The site on this bacterial nucleotidyltransferase family protein poses a mixed chemical problem. Aromatic side chains lie among acidic and basic residues and a loop containing glycine and proline, so a binder has to cover greasy surface without stranding the polar groups around it.

Target sequence: MIDASSSLIDVAFAVSTALDRADISAVLTGGSAATFYAPAVYQSGDADFVLRFYEDGPAVAPALAPLGFAFQGGSFRHPRTAYIVEFPRGPLKIGDDDVRTHATYPRGDEVLHILTSTDTIRDRLMNYFAWNDLSCLNAAAGVYERQRDSADLSAIEAWVARESNGPFARDYDRKFRIFLELIGRNRT

Starting design, a 68-residue minibinder: DRIVRSRGFTVRFLPADDPRARERGGPAFEITAPNGETHVVAARDIEAFARYFQPFRNPLPEILALAR

Predicted complex (target, then binder):
């Protein structure tokens, strides 16, 4: 039961489980994914799910209605929580890369389908690179610090090199060095 | 002025006779993030530029509607 004491992560598990039981493929992304991996560093005000096979958020309303969520003004809202659930347009991409896999975490009889830790870091870095969003830089560093055992820094480095060749890229190598410096200082 | 606010972005359509659009060789969009970071992108390039919007922060449909 979702209420005022429910965390963002409680909401994300409930929504993901309802969608999973309805055979709707949805992946938690964005700031809410960063909240899952590094809750002490980053707290999102909404849960963002990309629908792998659906492009219309209102189509999932029957699955979310039993939870108390209703579609209002482009997002799903609940009378007992301030957390908003959104379904940004797919496909699931990070920069120029398609994201074809995801992580899955059980919790009791619930399940969460979510970006991997590596892809969560890439997602946050993409927003820092494109829009100079320092909160995204800090979230990426926080996720890396909390997820060192699973995060693939070599894959991230290769991805940055590819994105830096894009026609609209500006300063990605310099910004990535700032990220690398930040995670080195956080280790010490 | 043709302006939309979506996903925290403010997007202004620049008709071809705007000086900023002339620099881009045709009509353009001025796209401003909440922190003031701004890109001016030719309308012909906006779909390729969309890679720099994350799926959860992608105002592309609203941008395309703004041009109509």
């Amino acid at each position: 039961m979702i209420d005022a004491s429910s965390s963002l992560i409680d909401v994300a598990f409930a929504v993901s489980t309802a969608l999973d039981r309805a055979d709707i493929s949805a992946v938690l992304t964005g700031g809410s994914a960063a909240t899952f991996y590094a809750p002490a560093v980053y707290q999102s005000g909404d849960a963002d799910f990309v629908l792998r096979f659906y492009e219309d958020g209102p189509a999932v309303a029957p699955a979310l209605a039993p939870l108390g969520f209703a579609f209002q003004g482009g997002s799903f809202r609940h009378p007992r929580t301030a957390y908003i659930v959104e379904f940004p347009r797919g496909p699931l991409k990070i920069g120029d890369d398609d994201v074809r896999t995801h992580a899955t975490y059980p919790r009791g009889d619930e399940v969460l389908h979510i970006l991997t830790s590596t892809d969560t870091i890439r997602d946050r870095l993409m927003n820092y690179f494109a829009w100079n969003d320092l909160s995204c830089l800090n979230a990426a560093a926080g996720v890396y610090e909390r997820q060192r055992d699973s995060a693939d820094l070599s894959a991230i480095e290769a991805w940055v090199a590819r994105e830096s060749n894009g026609p609209f890229a500006r300063d990605y190598d310099r910004k990535f060095r700032i990220f690398l410096e930040l995670i080195g200082r956080n280790r010490t | 002025d043709r302006i939309v606010r979506s996903r925290g972005f403010t997007v202004r359509f620049l008709p071809a006779d705007d000086p900023r659009a002339r620099e881009r060789g045709g009509p353009a969009f001025e796209i401003t993030a909440p922190n003031g970071e701004t890109h001016v992108v030719a309308a012909r390039d906006i779909e390729a530029f969309a890679r720099y919007f994350q799926p959860f922060r992608n105002p592309l449909p609203e941008i395309l509607a703004l041009a109509r």

In the starting model, the binder's strands and second helix gather around target W131, and that helix also meets target F168. All structures here are predictions, and every effect on binding is computed from their interfaces rather than measured. Each step changes the best design so far, called the incumbent.

## Step 1: position 53

The change is F to D at position 53, a binder loop residue that packs against target W131. Predicted binding is far weaker, and the starting design stays. The variant has no reliable pose, but a likely explanation is that a small, charged carboxylate cannot replace a ring against tryptophan.

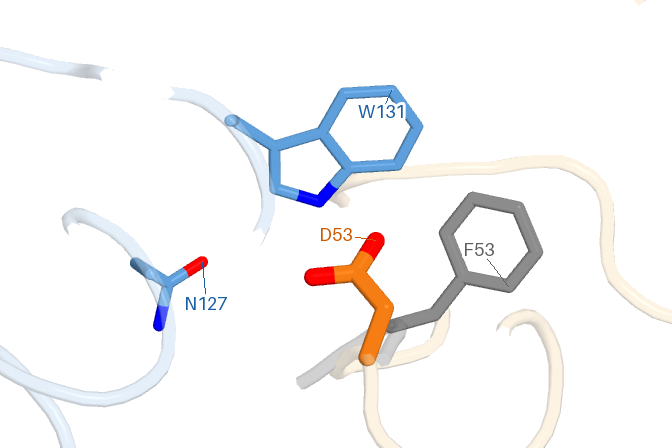
F to D at position 53 near target N127 and W131, with the old side chain gray, the new one orange and target residues blue. Throughout, dashed lines are the polar contacts of just the one model drawn; the description keeps to bonds found in a majority of the models.

## Step 2: position 49

In the binder's second helix, F49 touches both W131 and F168 of the target. Changing F to I at position 49 leaves predicted binding about the same, and the change is not kept. Isoleucine reaches both rings in a shifted pose, with contacts gained and lost elsewhere, which suggests that this position need not be aromatic.

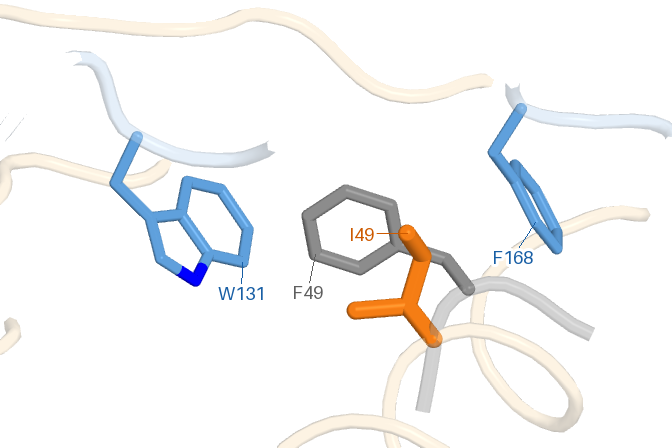
F to I at position 49 with target W131 and F168, the old binder laid onto the new pose.

## Step 3: positions 31 and 52

This step pairs I to Y at position 31 with Y to F at position 52. The binder's I31, on the third strand, rests on target W131. Its helical Y52 touches target M126, A130, F168 and Y172 and hydrogen-bonds with W131 and the backbone of F168 and A169.

The pair is predicted to destabilize the complex severely and is dropped. No dependable pose emerges. Crowding at 31 or the missing hydroxyl at 52 could be responsible.

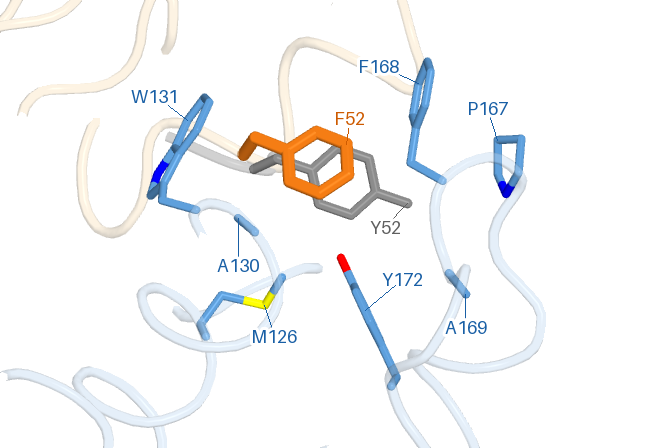
Y to F at position 52 among target M126, A130, W131, F168 and Y172.

## Step 4: position 45

The change is D to F at position 45, where the binder's second helix lies against target F168. It is predicted to diminish binding sharply, so the incumbent stands. The model cannot place the variant with confidence. Pairing two rings may look attractive, but the larger one may not fit here.

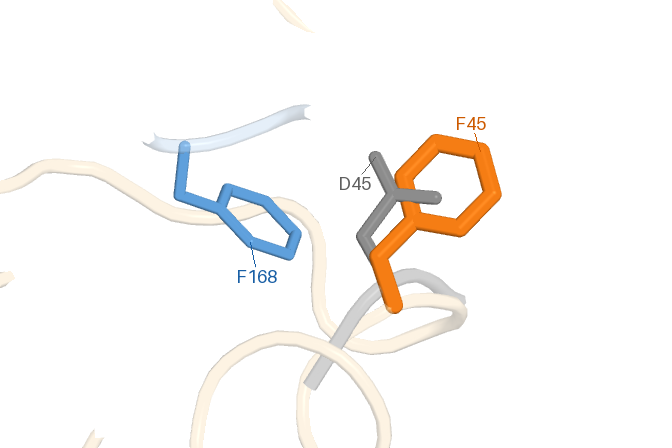
D to F at position 45 beside target F168.

## Step 5: positions 9 and 53

Binder F9, on the second strand, and F53 both contact target W131. The changes are F to Y at position 9 and F to G at position 53. Predicted binding is much weaker, with no trustworthy pose, and neither is kept. Losing the ring at 53 is a plausible cause, in line with step 1, though the new hydroxyl at 9 may contribute.

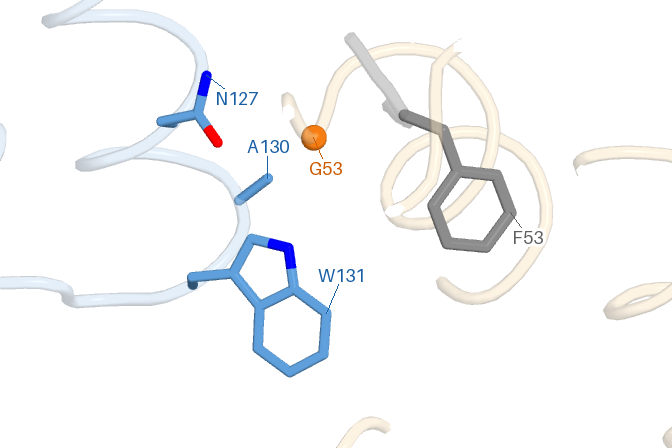
F to G at position 53 near target N127, A130 and W131.

## Step 6: position 51

Here the change is R to W at position 51, a residue of the binder's second helix that touches target D96. It is predicted to destabilize the complex greatly and is discarded. The pose is uncertain, but a flexible, positive side chain probably suits this acidic neighbor better than a rigid indole does.

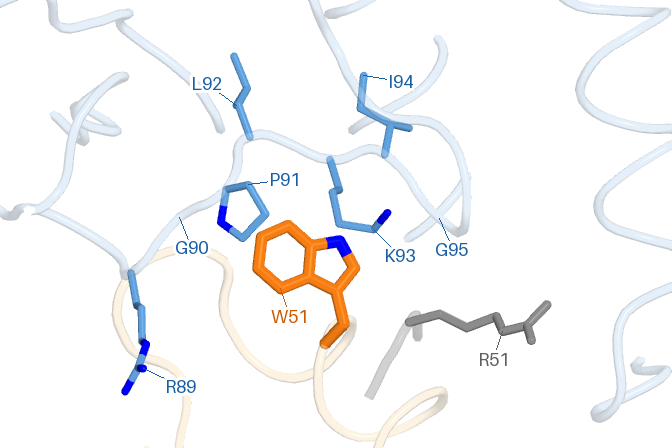
R to W at position 51 beside the target stretch from R89 to G95.

## Step 7: position 33

The binder's third strand presents the methyl group of A33 to target W131. With A to Y at position 33, predicted binding is far weaker, and the incumbent remains. No credible pose is found. Tyrosine may take up the space that the target's tryptophan needs.

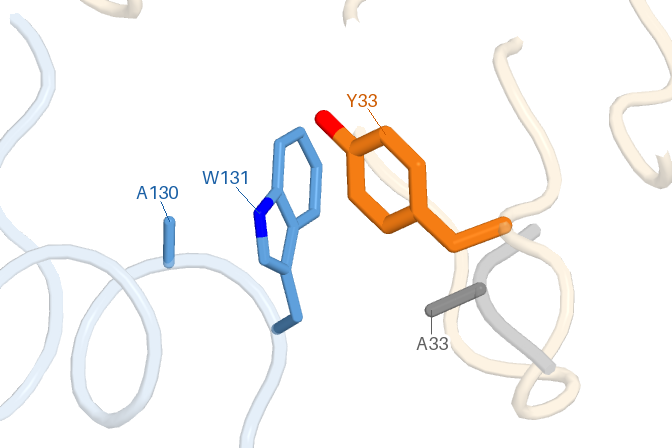
A to Y at position 33 next to target A130 and W131.

## Step 8: position 50

The change is A to L at position 50, in the binder's second helix, where alanine makes no consistent target contact. It is predicted to boost binding, and this design becomes the incumbent.

Leucine has no consistent contact either, but the pose shifts. Binder E37 gains a hydrogen bond to target N132, and binder Y52 moves from target A130 toward G95 and D96, giving up its bond with W131. Binder D45 loses target F168. The effect is presumably indirect, perhaps through packing within the binder.

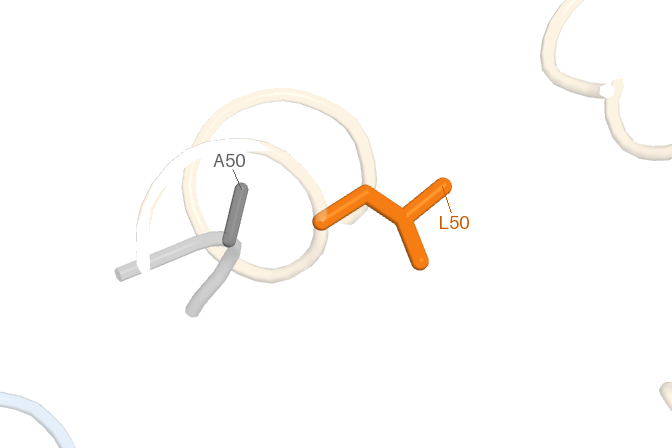
A to L at position 50, with no target residue close enough to draw.

## Step 9: positions 31 and 52

This step combines I to R at position 31 with Y to F at position 52. Binder I31 sits on target W131, while Y52 now touches target G95, D96, M126, E163 and F168 and hydrogen-bonds to E163.

The combination is predicted to diminish binding heavily and is set aside. There is no reliable pose. Arginine may put a charge in a nonpolar cluster, and phenylalanine has no hydroxyl to offer E163. As in step 3, the two effects cannot be separated.

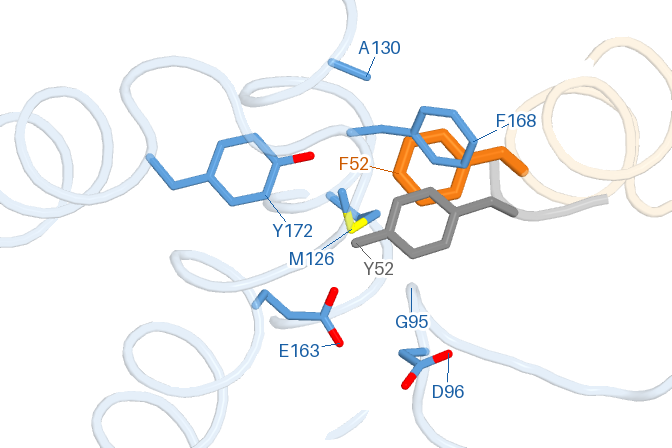
Y to F at position 52 near target D96, M126, E163 and F168, the variant laid onto the earlier design's pose.

## Step 10: position 37

On the binder's fourth strand, E37 packs against target W131, hydrogen-bonds to N132 and forms a salt bridge with R170. After E to R at position 37, predicted binding is weaker, so glutamate stays. Arginine keeps the W131 contact but loses both polar links, probably because a positive group is a poor match near R170. A new bond from binder Q54 to the backbone of target R89 does not compensate.

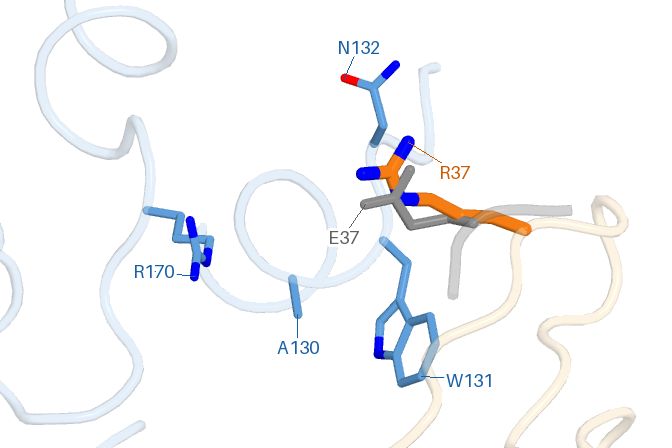
E to R at position 37 with target W131, N132 and R170.

## Step 11: position 54

The change is Q to P at position 54, in a binder loop where glutamine only grazes target R89, G90, P91 and K93. It is predicted to stabilize the complex and is carried forward.

Proline packs against target P88. Binder F53, D45 and R7 pick up packing on target W131, F168 and E86, respectively, although Y52 loses its bond to target E163. Proline restricts the backbone, so it may hold the loop in a useful shape while adding a nonpolar contact.

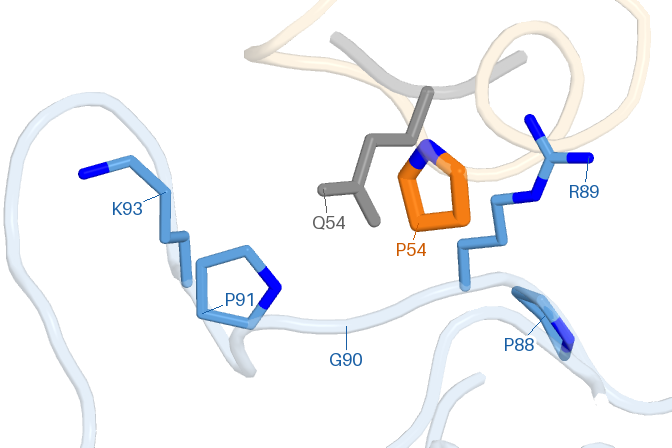
Q to P at position 54 beside target P88, R89, G90, P91 and K93.

## Step 12: positions 37 and 57

The changes are E to K at position 37 and R to L at position 57. Binder E37 touches target W131 and hydrogen-bonds to N132. Binder R57, in a loop, packs on target R89 and hydrogen-bonds with R89 and the backbone of G90 and P91.

Predicted binding is much weaker, and the incumbent holds. Lysine still touches W131 and leucine still touches R89, but all those hydrogen bonds vanish. Binder R24 also comes near the like-charged target R170. The lost polar contacts likely matter, though neither change is isolated.

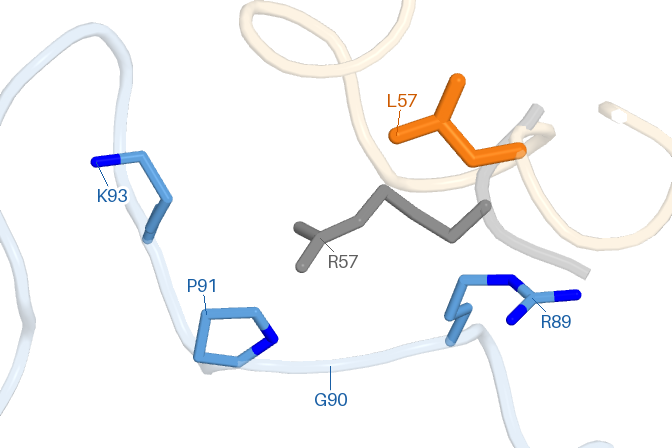
R to L at position 57 alongside target R89, G90, P91 and K93.

## Step 13: position 9

The change is F to W at position 9, whose ring lies against target W131. Predicted binding is essentially unchanged, and phenylalanine is retained. Tryptophan makes the same contact, while binder R7 loses its salt bridge to target D48 and its packing on E86, and binder P54 leaves target P88. The larger ring seems tolerated without a net benefit.

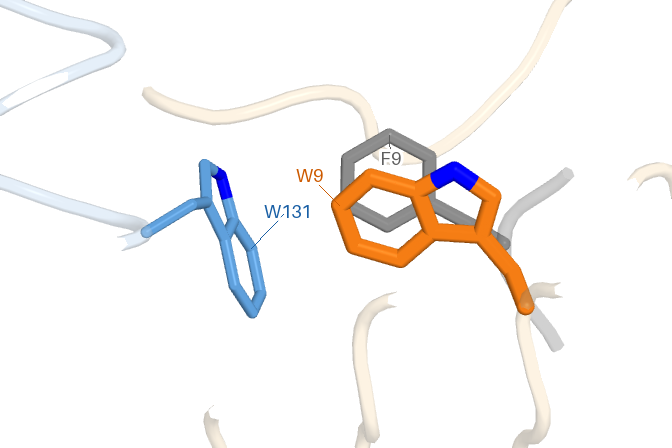
F to W at position 9 against target W131.

## Step 14: position 49

Binder F49 still bridges target W131 and F168. The change of F to S at position 49 is predicted to destabilize the complex badly and is not adopted. The variant has no dependable pose. Since isoleucine was tolerated earlier, serine is probably too small and polar to span the two rings.

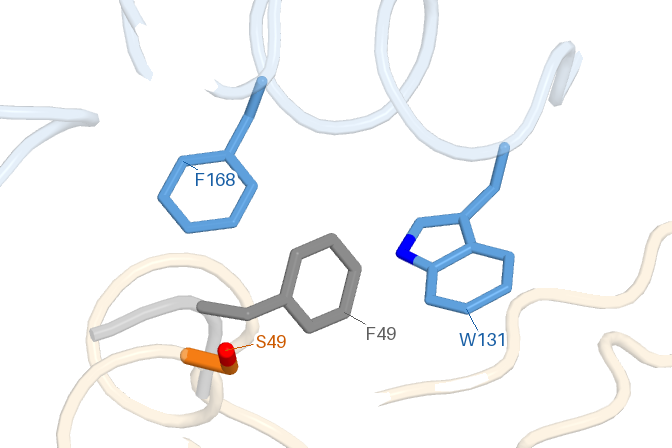
F to S at position 49 with target W131 and F168.

## Step 15: position 49

The change is F to W at position 49, again at the binder's contact with target W131 and F168. This is predicted to diminish binding, leaving the incumbent in place. Tryptophan reaches both rings, but binder F53 loses target W131, P54 loses target P88, and R57 loses its backbone bond to target R89. The extra bulk may displace that binder loop.

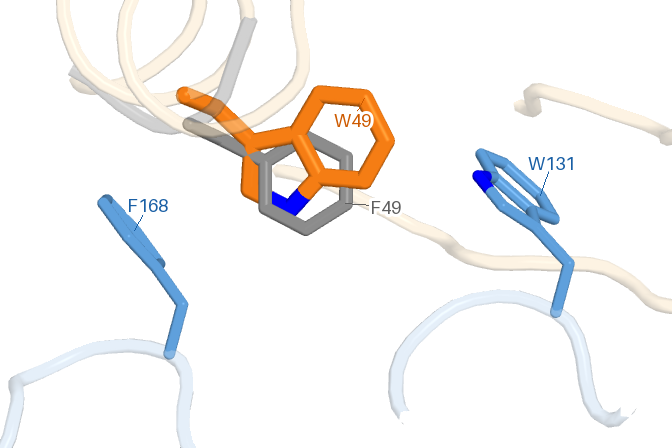
F to W at position 49 with target W131 and F168.

## Step 16: positions 39 and 52

This step makes H to N at position 39 and Y to R at position 52. Binder H39, on the fourth strand, touches target W131 and hydrogen-bonds to the backbone of A130. Binder Y52 packs against target G95, M126 and F168.

Together they are predicted to boost binding greatly, and both are kept. N39 preserves the histidine's contacts and adds a hydrogen bond to target R170. R52 gives up M126, retains G95 and F168, and forms salt bridges with target D96 and E163. Binder N58 also gains packing on target R89 as R57 loses it, and binder R24 nears target R170, a like charge. Better polar pairing is the likely reason for the gain, but neither change can be credited alone.

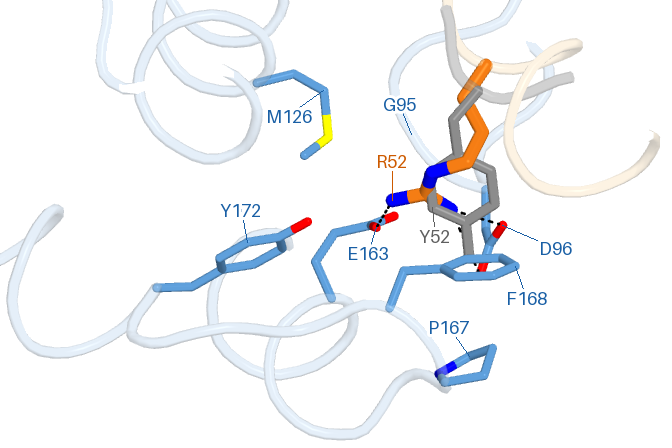
Y to R at position 52 among target G95, D96, M126, E163 and F168.

## What the target wants

The best design carries A to L at position 50, Q to P at position 54, H to N at position 39 and Y to R at position 52. Its interface is modelled with confidence, and predicted binding is far stronger than at the start.

Final sequence: DRIVRSRGFTVRFLPADDPRARERGGPAFEITAPNGETNVVAARDIEAFLRRFPPFRNPLPEILALAR

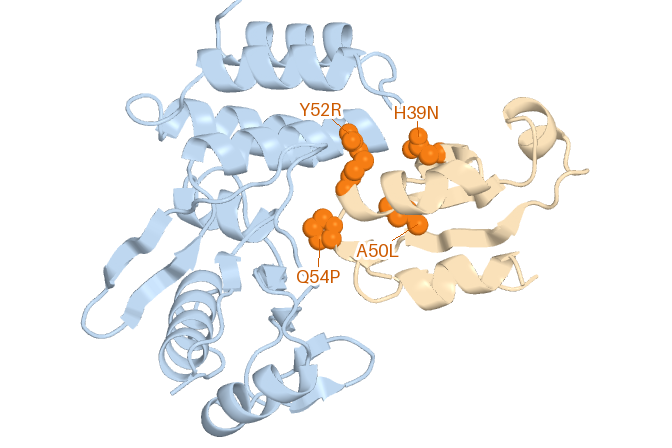
The whole final complex, with the target pale blue, the binder pale orange and the side chains that differ from the start as orange spheres.

The predictions favor a close-fitting nonpolar cradle for target W131, built from binder F9, I31, A33, F49 and F53. Position 49, which also meets target F168, does best with phenylalanine or isoleucine. Position 33 appears to need a small residue and 53 a hydrophobic one. Leucine at 50 helps indirectly, and proline at 54 suits target P88.

Around that core, the models favor matched polar groups: binder E37 beside target N132, and N39 with R52 as a pair, reaching target R170 and the acids D96 and E163. Binder R57 and N58 hydrogen-bond to the target loop around R89, and binder R7 pairs with target D46, D48 and E86, though the roles of R7 and N58 are untested. The predictions argue against large aromatics at 33, 45 and 51, tryptophan or serine at 49, an acid at 53 and a positive charge at 37.